Engineer: The target is the cytotoxic translational repressor of a toxin-antitoxin stability system from Verrucomicrobiota.

Target sequence: MFQLTFSDQSMKALNGLDQLDQLAMMDAFAHLTAESLKNLDGSRLGTVSQKGQRMYRLRAKDYRIYFEVTGSILFARYILAPHSLKDFLVRSHLPLNEDFLEEEEPSFWNYLESLRKE

Starting nanobody, numbered sequentially: QVQLQESGGGLVQAGGSLRLSCAASGRIDDSFNLAWFRQTPGKEREFVAAIVMSSGTTLYADSVKGRLTISRGNAKNTVSLQMNVLKPDDTAVYYCAAVYFTDTGYDEYWGQGTQVTVSS

Analyst: None of these binders has been made or tested, so every structure and outcome is a prediction.

Engineer: Take the binder substitutions Ser55 to Phe and Val99 to Ala. Ser55 in CDR2 grazes target Ala30, and Val99 in CDR3 rests on target Leu20. What happens?

Analyst: Predicted binding is much weaker, with no reliable pose. Crowding by the ring or lost cover for Leu20 could be responsible.

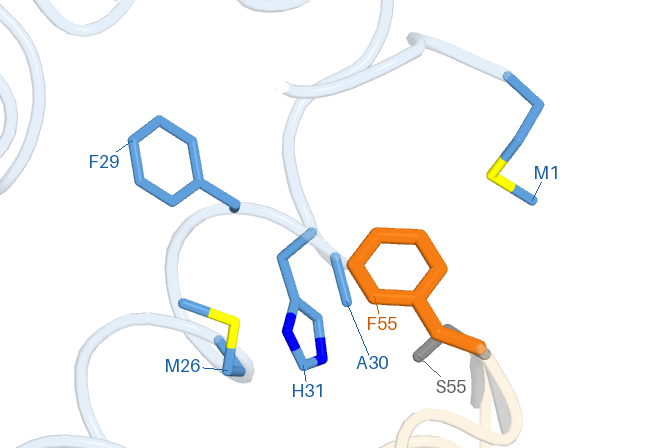
Ser55 to Phe, overlaid on the starting pose near target Met26, Ala30 and His31, with the old side chain gray, the new one orange and target residues blue. These views use one predicted model apiece and draw its polar contacts as dashes; the text counts only contacts that most of the models share.

Engineer: What about Asn33 to Gln with Ile51 to Leu? Asn33 in CDR1 hydrogen-bonds to target Asp27, while Ile51 in CDR2 has no lasting contact.

Analyst: The pair is predicted to be very damaging and leaves the placement uncertain. The longer Gln may overshoot Asp27, though Leu51 could also contribute.

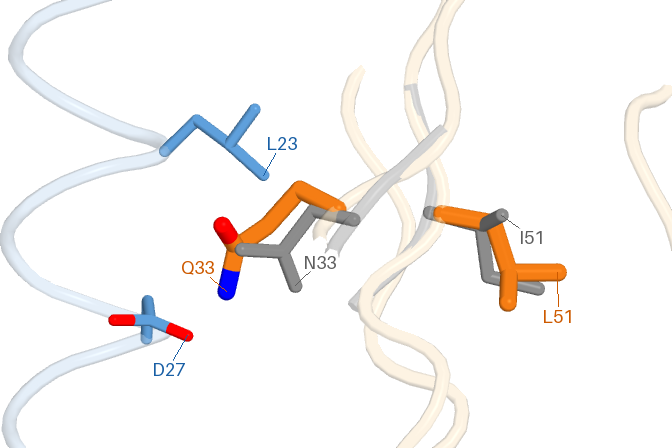
Asn33 to Gln and Ile51 to Leu, overlaid on the starting pose by target Leu23 and Asp27.

Engineer: And Val52 to Thr with Phe101 to Tyr? Val52 in CDR2 meets target Met26 and Asp27. Phe101 in CDR3 touches target Leu20, Leu23, Ala24, Asp27 and Lys61.

Analyst: Predicted affinity decreases sharply, and no dependable pose emerges. Each substitution adds a hydroxyl, which may be costly to bury.

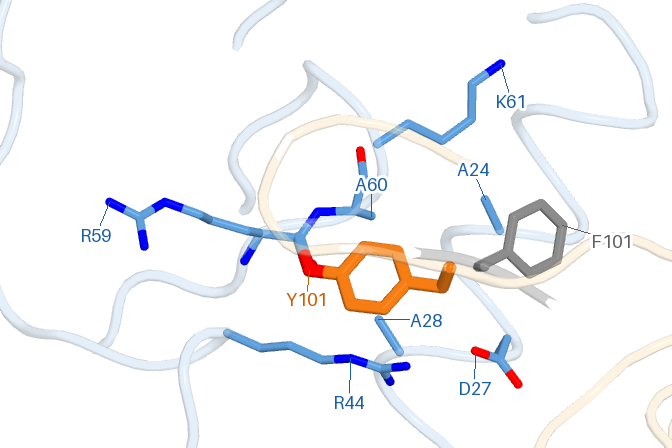
Phe101 to Tyr near target Ala24, Asp27 and Arg59.

Engineer: Suppose Phe101 goes to Leu, alongside Ser31 to Gly. Ser31 in CDR1 only brushes target Asp27 and His31.

Analyst: Predicted binding is weaker. Gly31 keeps those faint contacts, while Leu101 retains only Ala24. Leu may fit poorly, or Gly may loosen CDR1.

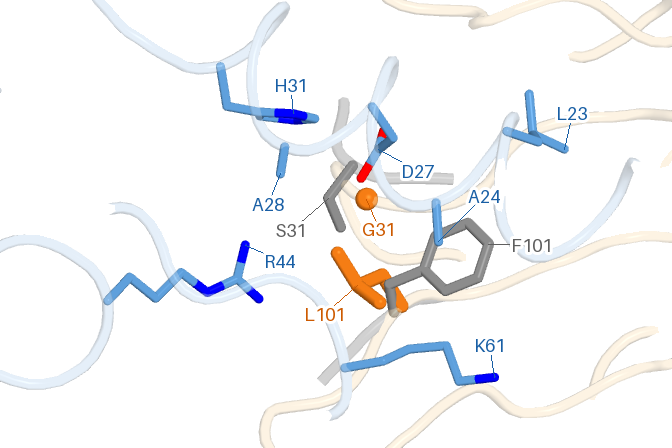
Phe101 to Leu and Ser31 to Gly near target Ala24, Asp27 and His31.

Engineer: What if Phe101 to Leu comes with Tyr106 to Arg? Tyr106 in CDR3 lies against target Leu20 and Lys61.

Analyst: This mutant is predicted to be severely damaging, with no trustworthy pose. Arg would bring positive charge toward Lys61, plausibly compounding any cost of Leu101.

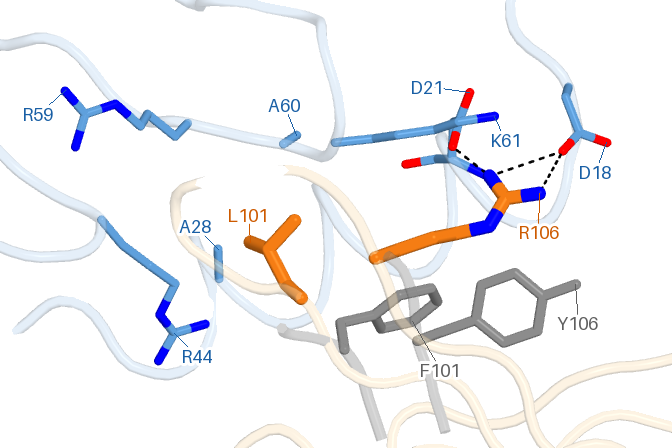
Phe101 to Leu and Tyr106 to Arg near target Asp21, Arg59 and Lys61.

Engineer: How about Leu59 to Gly alone? This CDR2 leucine sits against target Gln22 and Leu23.

Analyst: Predicted affinity decreases greatly, and the binder finds no clear placement. Removing the side chain probably uncovers Leu23, and Gly may also destabilize the binder's strand.

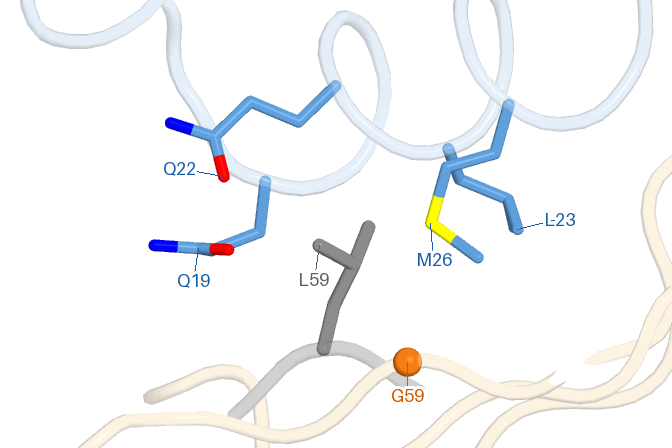
Leu59 to Gly beside target Gln22 and Leu23.

Engineer: Consider Val52 to Pro, at the contact with target Met26 and Asp27, plus Gly105 to Asn. Gly105 in CDR3 skims target Lys61.

Analyst: Much weaker binding is predicted, without a credible pose. Pro restricts the backbone and Gly frees it, so either substitution might distort its loop.

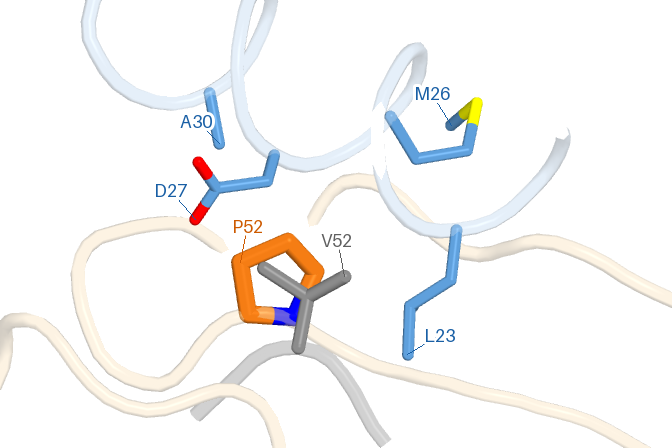
Val52 to Pro near target Met26 and Asp27.

Engineer: What do Ser54 to Leu and Thr57 to Tyr do in CDR2? Ser54 hardly reaches target Ala30 and His31, and Thr57 contacts target Met26.

Analyst: They are predicted to be advantageous, and this mutant becomes the current lead. Leu54 now nestles against Ala30 and His31, while Tyr57 keeps Met26. The larger side chains likely bury more of the target's helix, though their shares can't be separated.

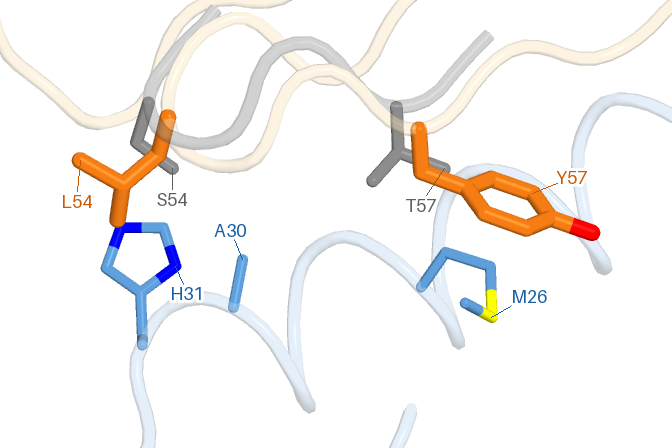
Ser54 to Leu and Thr57 to Tyr against target Met26, Ala30 and His31.

Engineer: On that lead, what about Asn33 to Phe and Tyr106 to Lys? Asn33 bonds to target Asp27, and Tyr106 covers target Leu20.

Analyst: Predicted affinity decreases steeply, and the pose becomes unreliable. Phe cannot supply that hydrogen bond, and Lys is probably a poor cover for leucine.

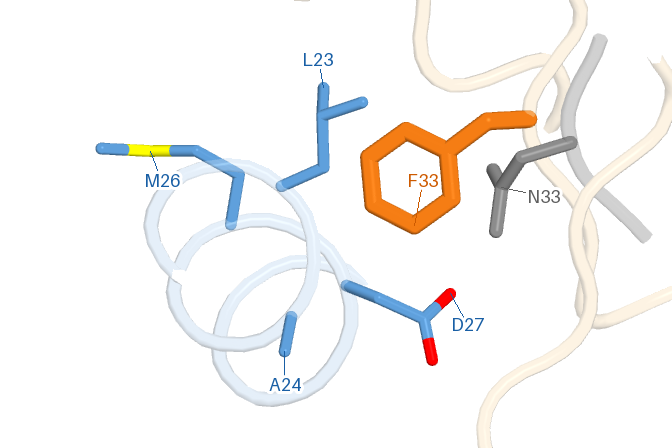
Asn33 to Phe near target Leu23 and Asp27.

Engineer: And Leu54 to Phe with Phe101 to Tyr? Leu54 touches target Ala30 and His31, and Phe101 now touches target Leu23, Ala24 and Asp27.

Analyst: Predicted binding is far weaker. Phe54 keeps the same partners. Tyr101 leaves Leu23, reaches target Arg44 and hydrogen-bonds to the backbone of target Arg59, while binder Phe37 meets target Leu20. Tyr101 appears in two poor mutants, so it is suspect, but it is never isolated.

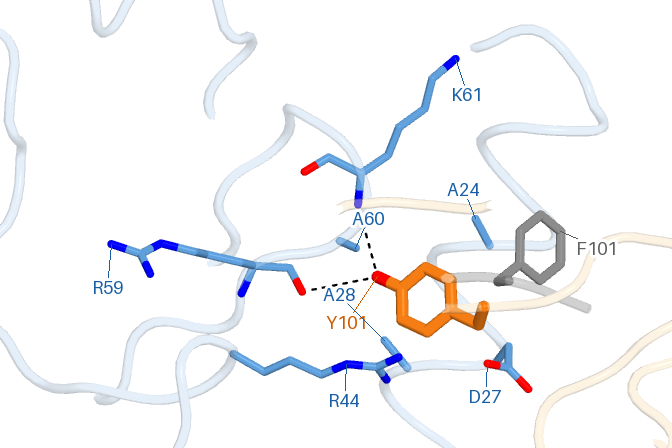
Phe101 to Tyr among target Ala24, Asp27, Arg44 and Arg59.

Engineer: Take Ser31 to Gly with Leu59 to Arg. Ser31 lightly touches target Asp27 and His31, and Leu59 leans on target Gln22 and Leu23.

Analyst: The combination is predicted to be damaging. Gly31 grazes only His31. Arg59 hydrogen-bonds to target Gln19 and Gln22 but gives up Leu23, which binder Val52 picks up. Exposed polar bonds may not repay the lost hydrophobic contact, although Gly31 could share the blame.

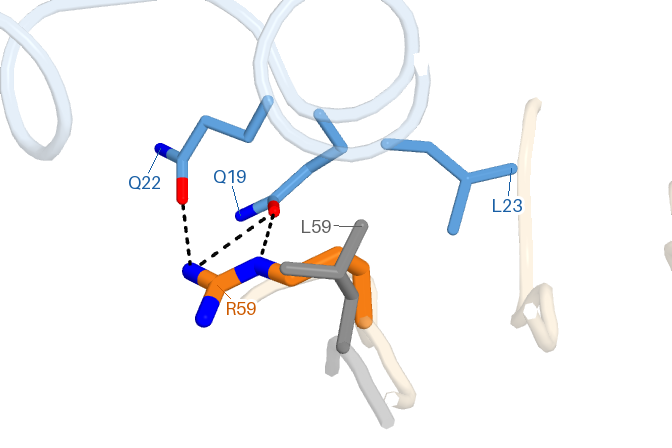
Leu59 to Arg near target Gln19, Gln22 and Leu23.

Engineer: What if that peripheral Ser31 goes to Thr, and Tyr57, on target Met26, goes to Phe?

Analyst: Both together are predicted to be tolerated, with about the same affinity, so the current lead stays. The contacts persist, suggesting that Tyr57's hydroxyl is dispensable.

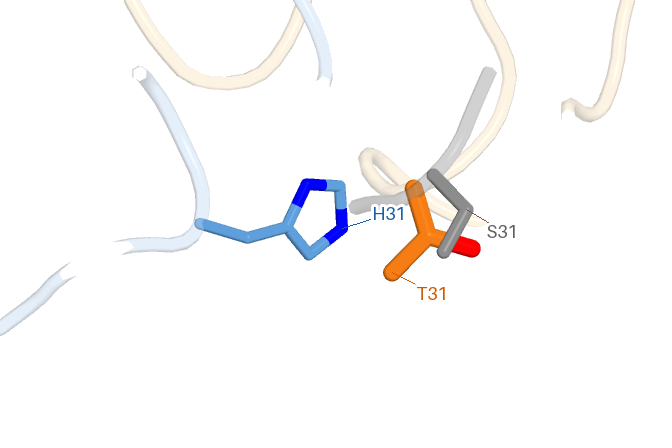
Ser31 to Thr beside target His31.

Engineer: How do Ala50 to Leu and Tyr106 to Pro fare? Ala50 in CDR2 sits against target Leu23, and Tyr106 against target Leu20.

Analyst: Predicted binding is drastically weaker, with no settled pose. Leu may crowd Leu23, while Pro removes the aromatic ring and constrains CDR3.

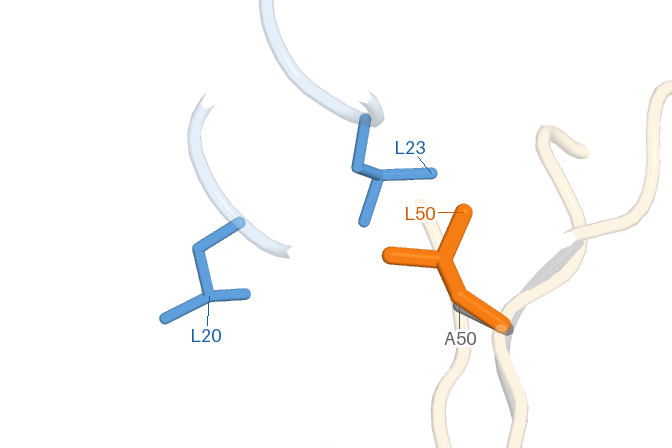
Ala50 to Leu, overlaid on the lead's pose near target Leu20 and Leu23.

Engineer: And Ala50 to Leu by itself, at that Leu23 contact?

Analyst: It is predicted to be highly damaging. Leu50 still touches Leu23, but binder Leu59 loses it, and Val52 loses target Asp27. New contacts from binder Ser31 to target His31 and Val99 to Leu23 don't compensate. The extra bulk seems to displace the helix.

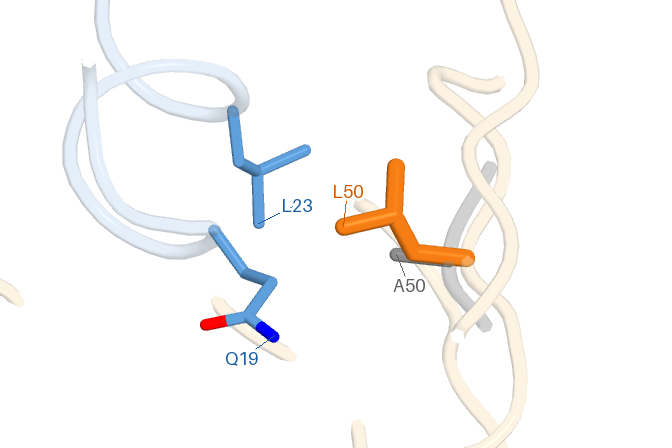
Ala50 to Leu beside target Gln19 and Leu23.

Engineer: What about Phe101 to Ala, removing the ring from target Leu23, Ala24 and Asp27?

Analyst: Predicted affinity increases, making this the current lead. Ala101 keeps only Ala24, but its neighbors gain. Binder Asp103 forms a backbone-to-backbone hydrogen bond with target Asp62, Tyr106 bonds to the backbone of target Leu20, and framework Phe37 reaches Leu20. A small residue probably lets CDR3 settle closer, which Leu or Tyr may not allow.

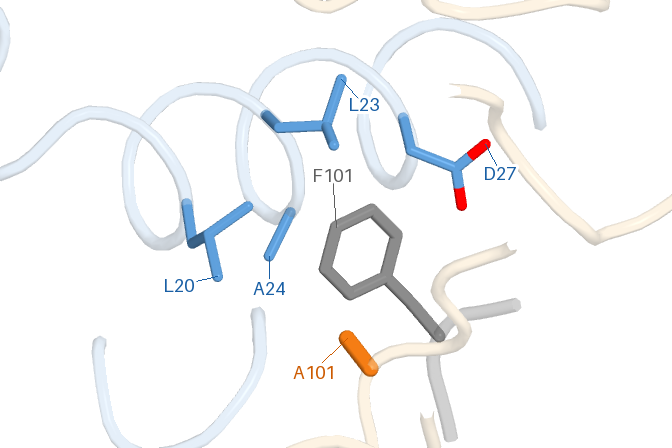
Phe101 to Ala near target Leu23, Ala24 and Asp27.

Engineer: From there, what does Tyr57 to Leu do at target Met26?

Analyst: Predicted binding becomes much weaker. Leu57 still touches Met26, now joined by binder Leu59, and Val99 meets target Leu23. However, Asp103 and Tyr106 lose their bonds to the target's backbone. The flat ring may help set the whole binder's orientation.

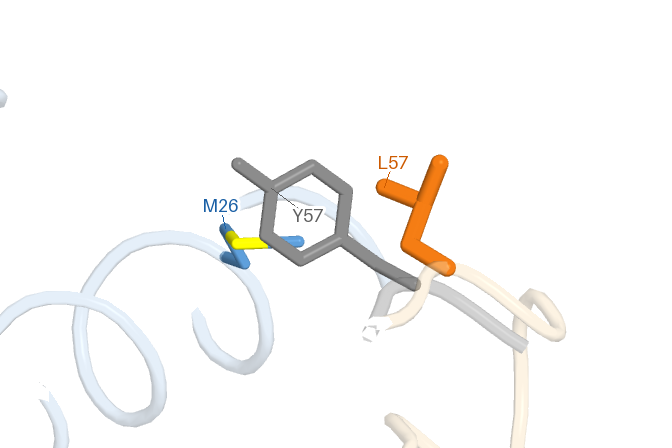
Tyr57 to Leu against target Met26.

Engineer: And Tyr57 to Ala with Tyr106 to Asp? Tyr57 covers target Met26. Tyr106 lies on target Leu20 and Lys61, hydrogen-bonding to the Leu20 and Asp21 backbone and to Asp21's side chain.

Analyst: Predicted affinity decreases. Ala57 scarcely reaches Met26, which binder Leu59 now contacts. Asp106 forms a salt bridge with Lys61 but sits near the like-charged Asp21. Repulsion and lost packing likely outweigh the bridge, though the contacts don't explain why the drop is milder than with Leu57.

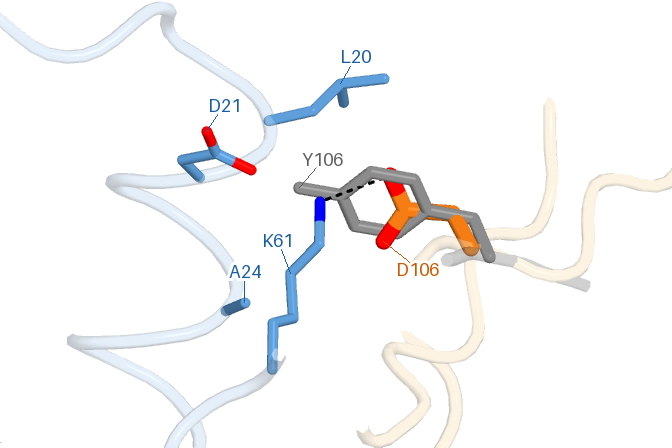
Tyr106 to Asp near target Leu20, Asp21 and Lys61.

Engineer: Consider Ile51 to Val and Tyr100 to Arg. Ile51 just brushes target Leu23, and Tyr100 in CDR3 makes no consistent contact.

Analyst: Predicted binding is stronger, and both carry forward in the current lead. Neither position gains a contact, although binder Ala101 now meets target Lys61. The effect may be indirect, through loop shape, but the contacts don't establish a cause.

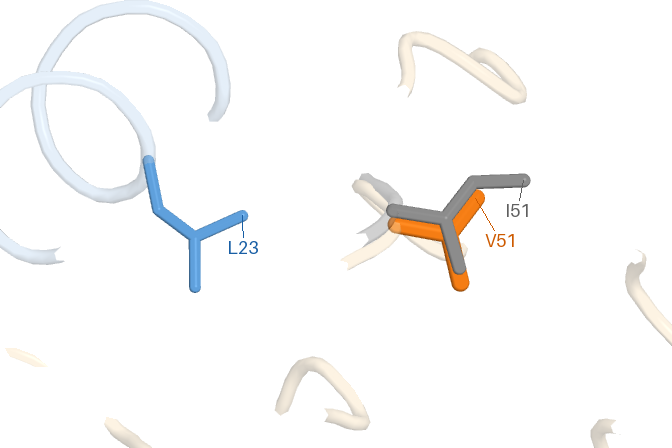
Ile51 to Val near target Leu23.

Engineer: What about Leu54 to Ser with Tyr106 to Lys? Leu54 rests on target Ala30 and His31, and Tyr106 engages target Leu20, Asp21 and Lys61.

Analyst: They are predicted to be severely damaging, leaving no convincing pose. Ser likely surrenders the hydrophobic contact, while Lys replaces the ring and hydroxyl with a positive charge near Lys61.

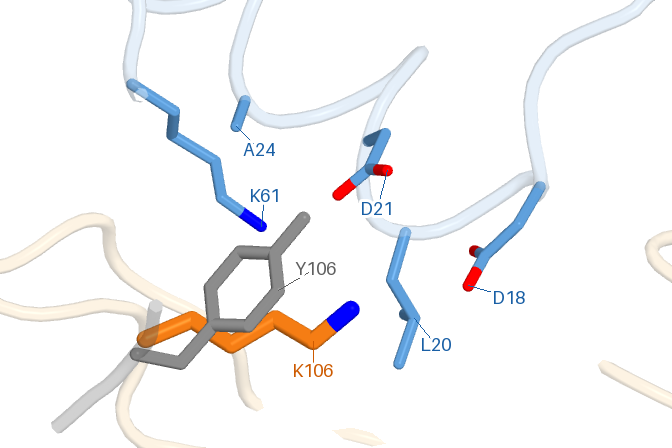
Tyr106 to Lys near target Leu20, Asp21 and Lys61.

Engineer: Which design is best overall, and what does this target want?

Analyst: The best combines Ile51 to Val, Ser54 to Leu, Thr57 to Tyr, Tyr100 to Arg and Phe101 to Ala. Its predicted binding is far stronger than the start's, with a confidently modelled interface.

Final sequence: QVQLQESGGGLVQAGGSLRLSCAASGRIDDSFNLAWFRQTPGKEREFVAAVVMLSGYTLYADSVKGRLTISRGNAKNTVSLQMNVLKPDDTAVYYCAAVRATDTGYDEYWGQGTQVTVSS

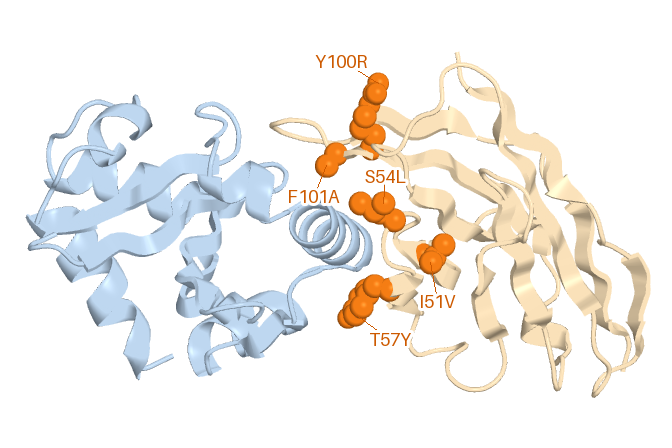
The final complex, with the target pale blue, the binder pale orange and side chains that differ from the start as orange spheres.

Analyst: The predictions favor close nonpolar cover of the target's helix from Gln19 to His31. On the binder, that means small Ala50 and hydrophobic Leu59 at target Leu23, Val52 and an aromatic residue at 57 over Met26, and Leu54 at Ala30 and His31. Framework Phe47 and Phe37 cover target Gln19 and Leu20.

They also favor well-placed hydrogen bonds, from binder Asn33 to target Asp27, Tyr106 to Leu20 and Asp21, and Asp103's backbone to Asp62, with a small residue at 101 apparently making room for CDR3.

Avoid bulk at binder position 50, Gly at 59 and Leu at 57, each predicted to be very damaging alone. Replacing Asn33, Val52 or Tyr106 also looks risky, though that evidence comes only from paired substitutions.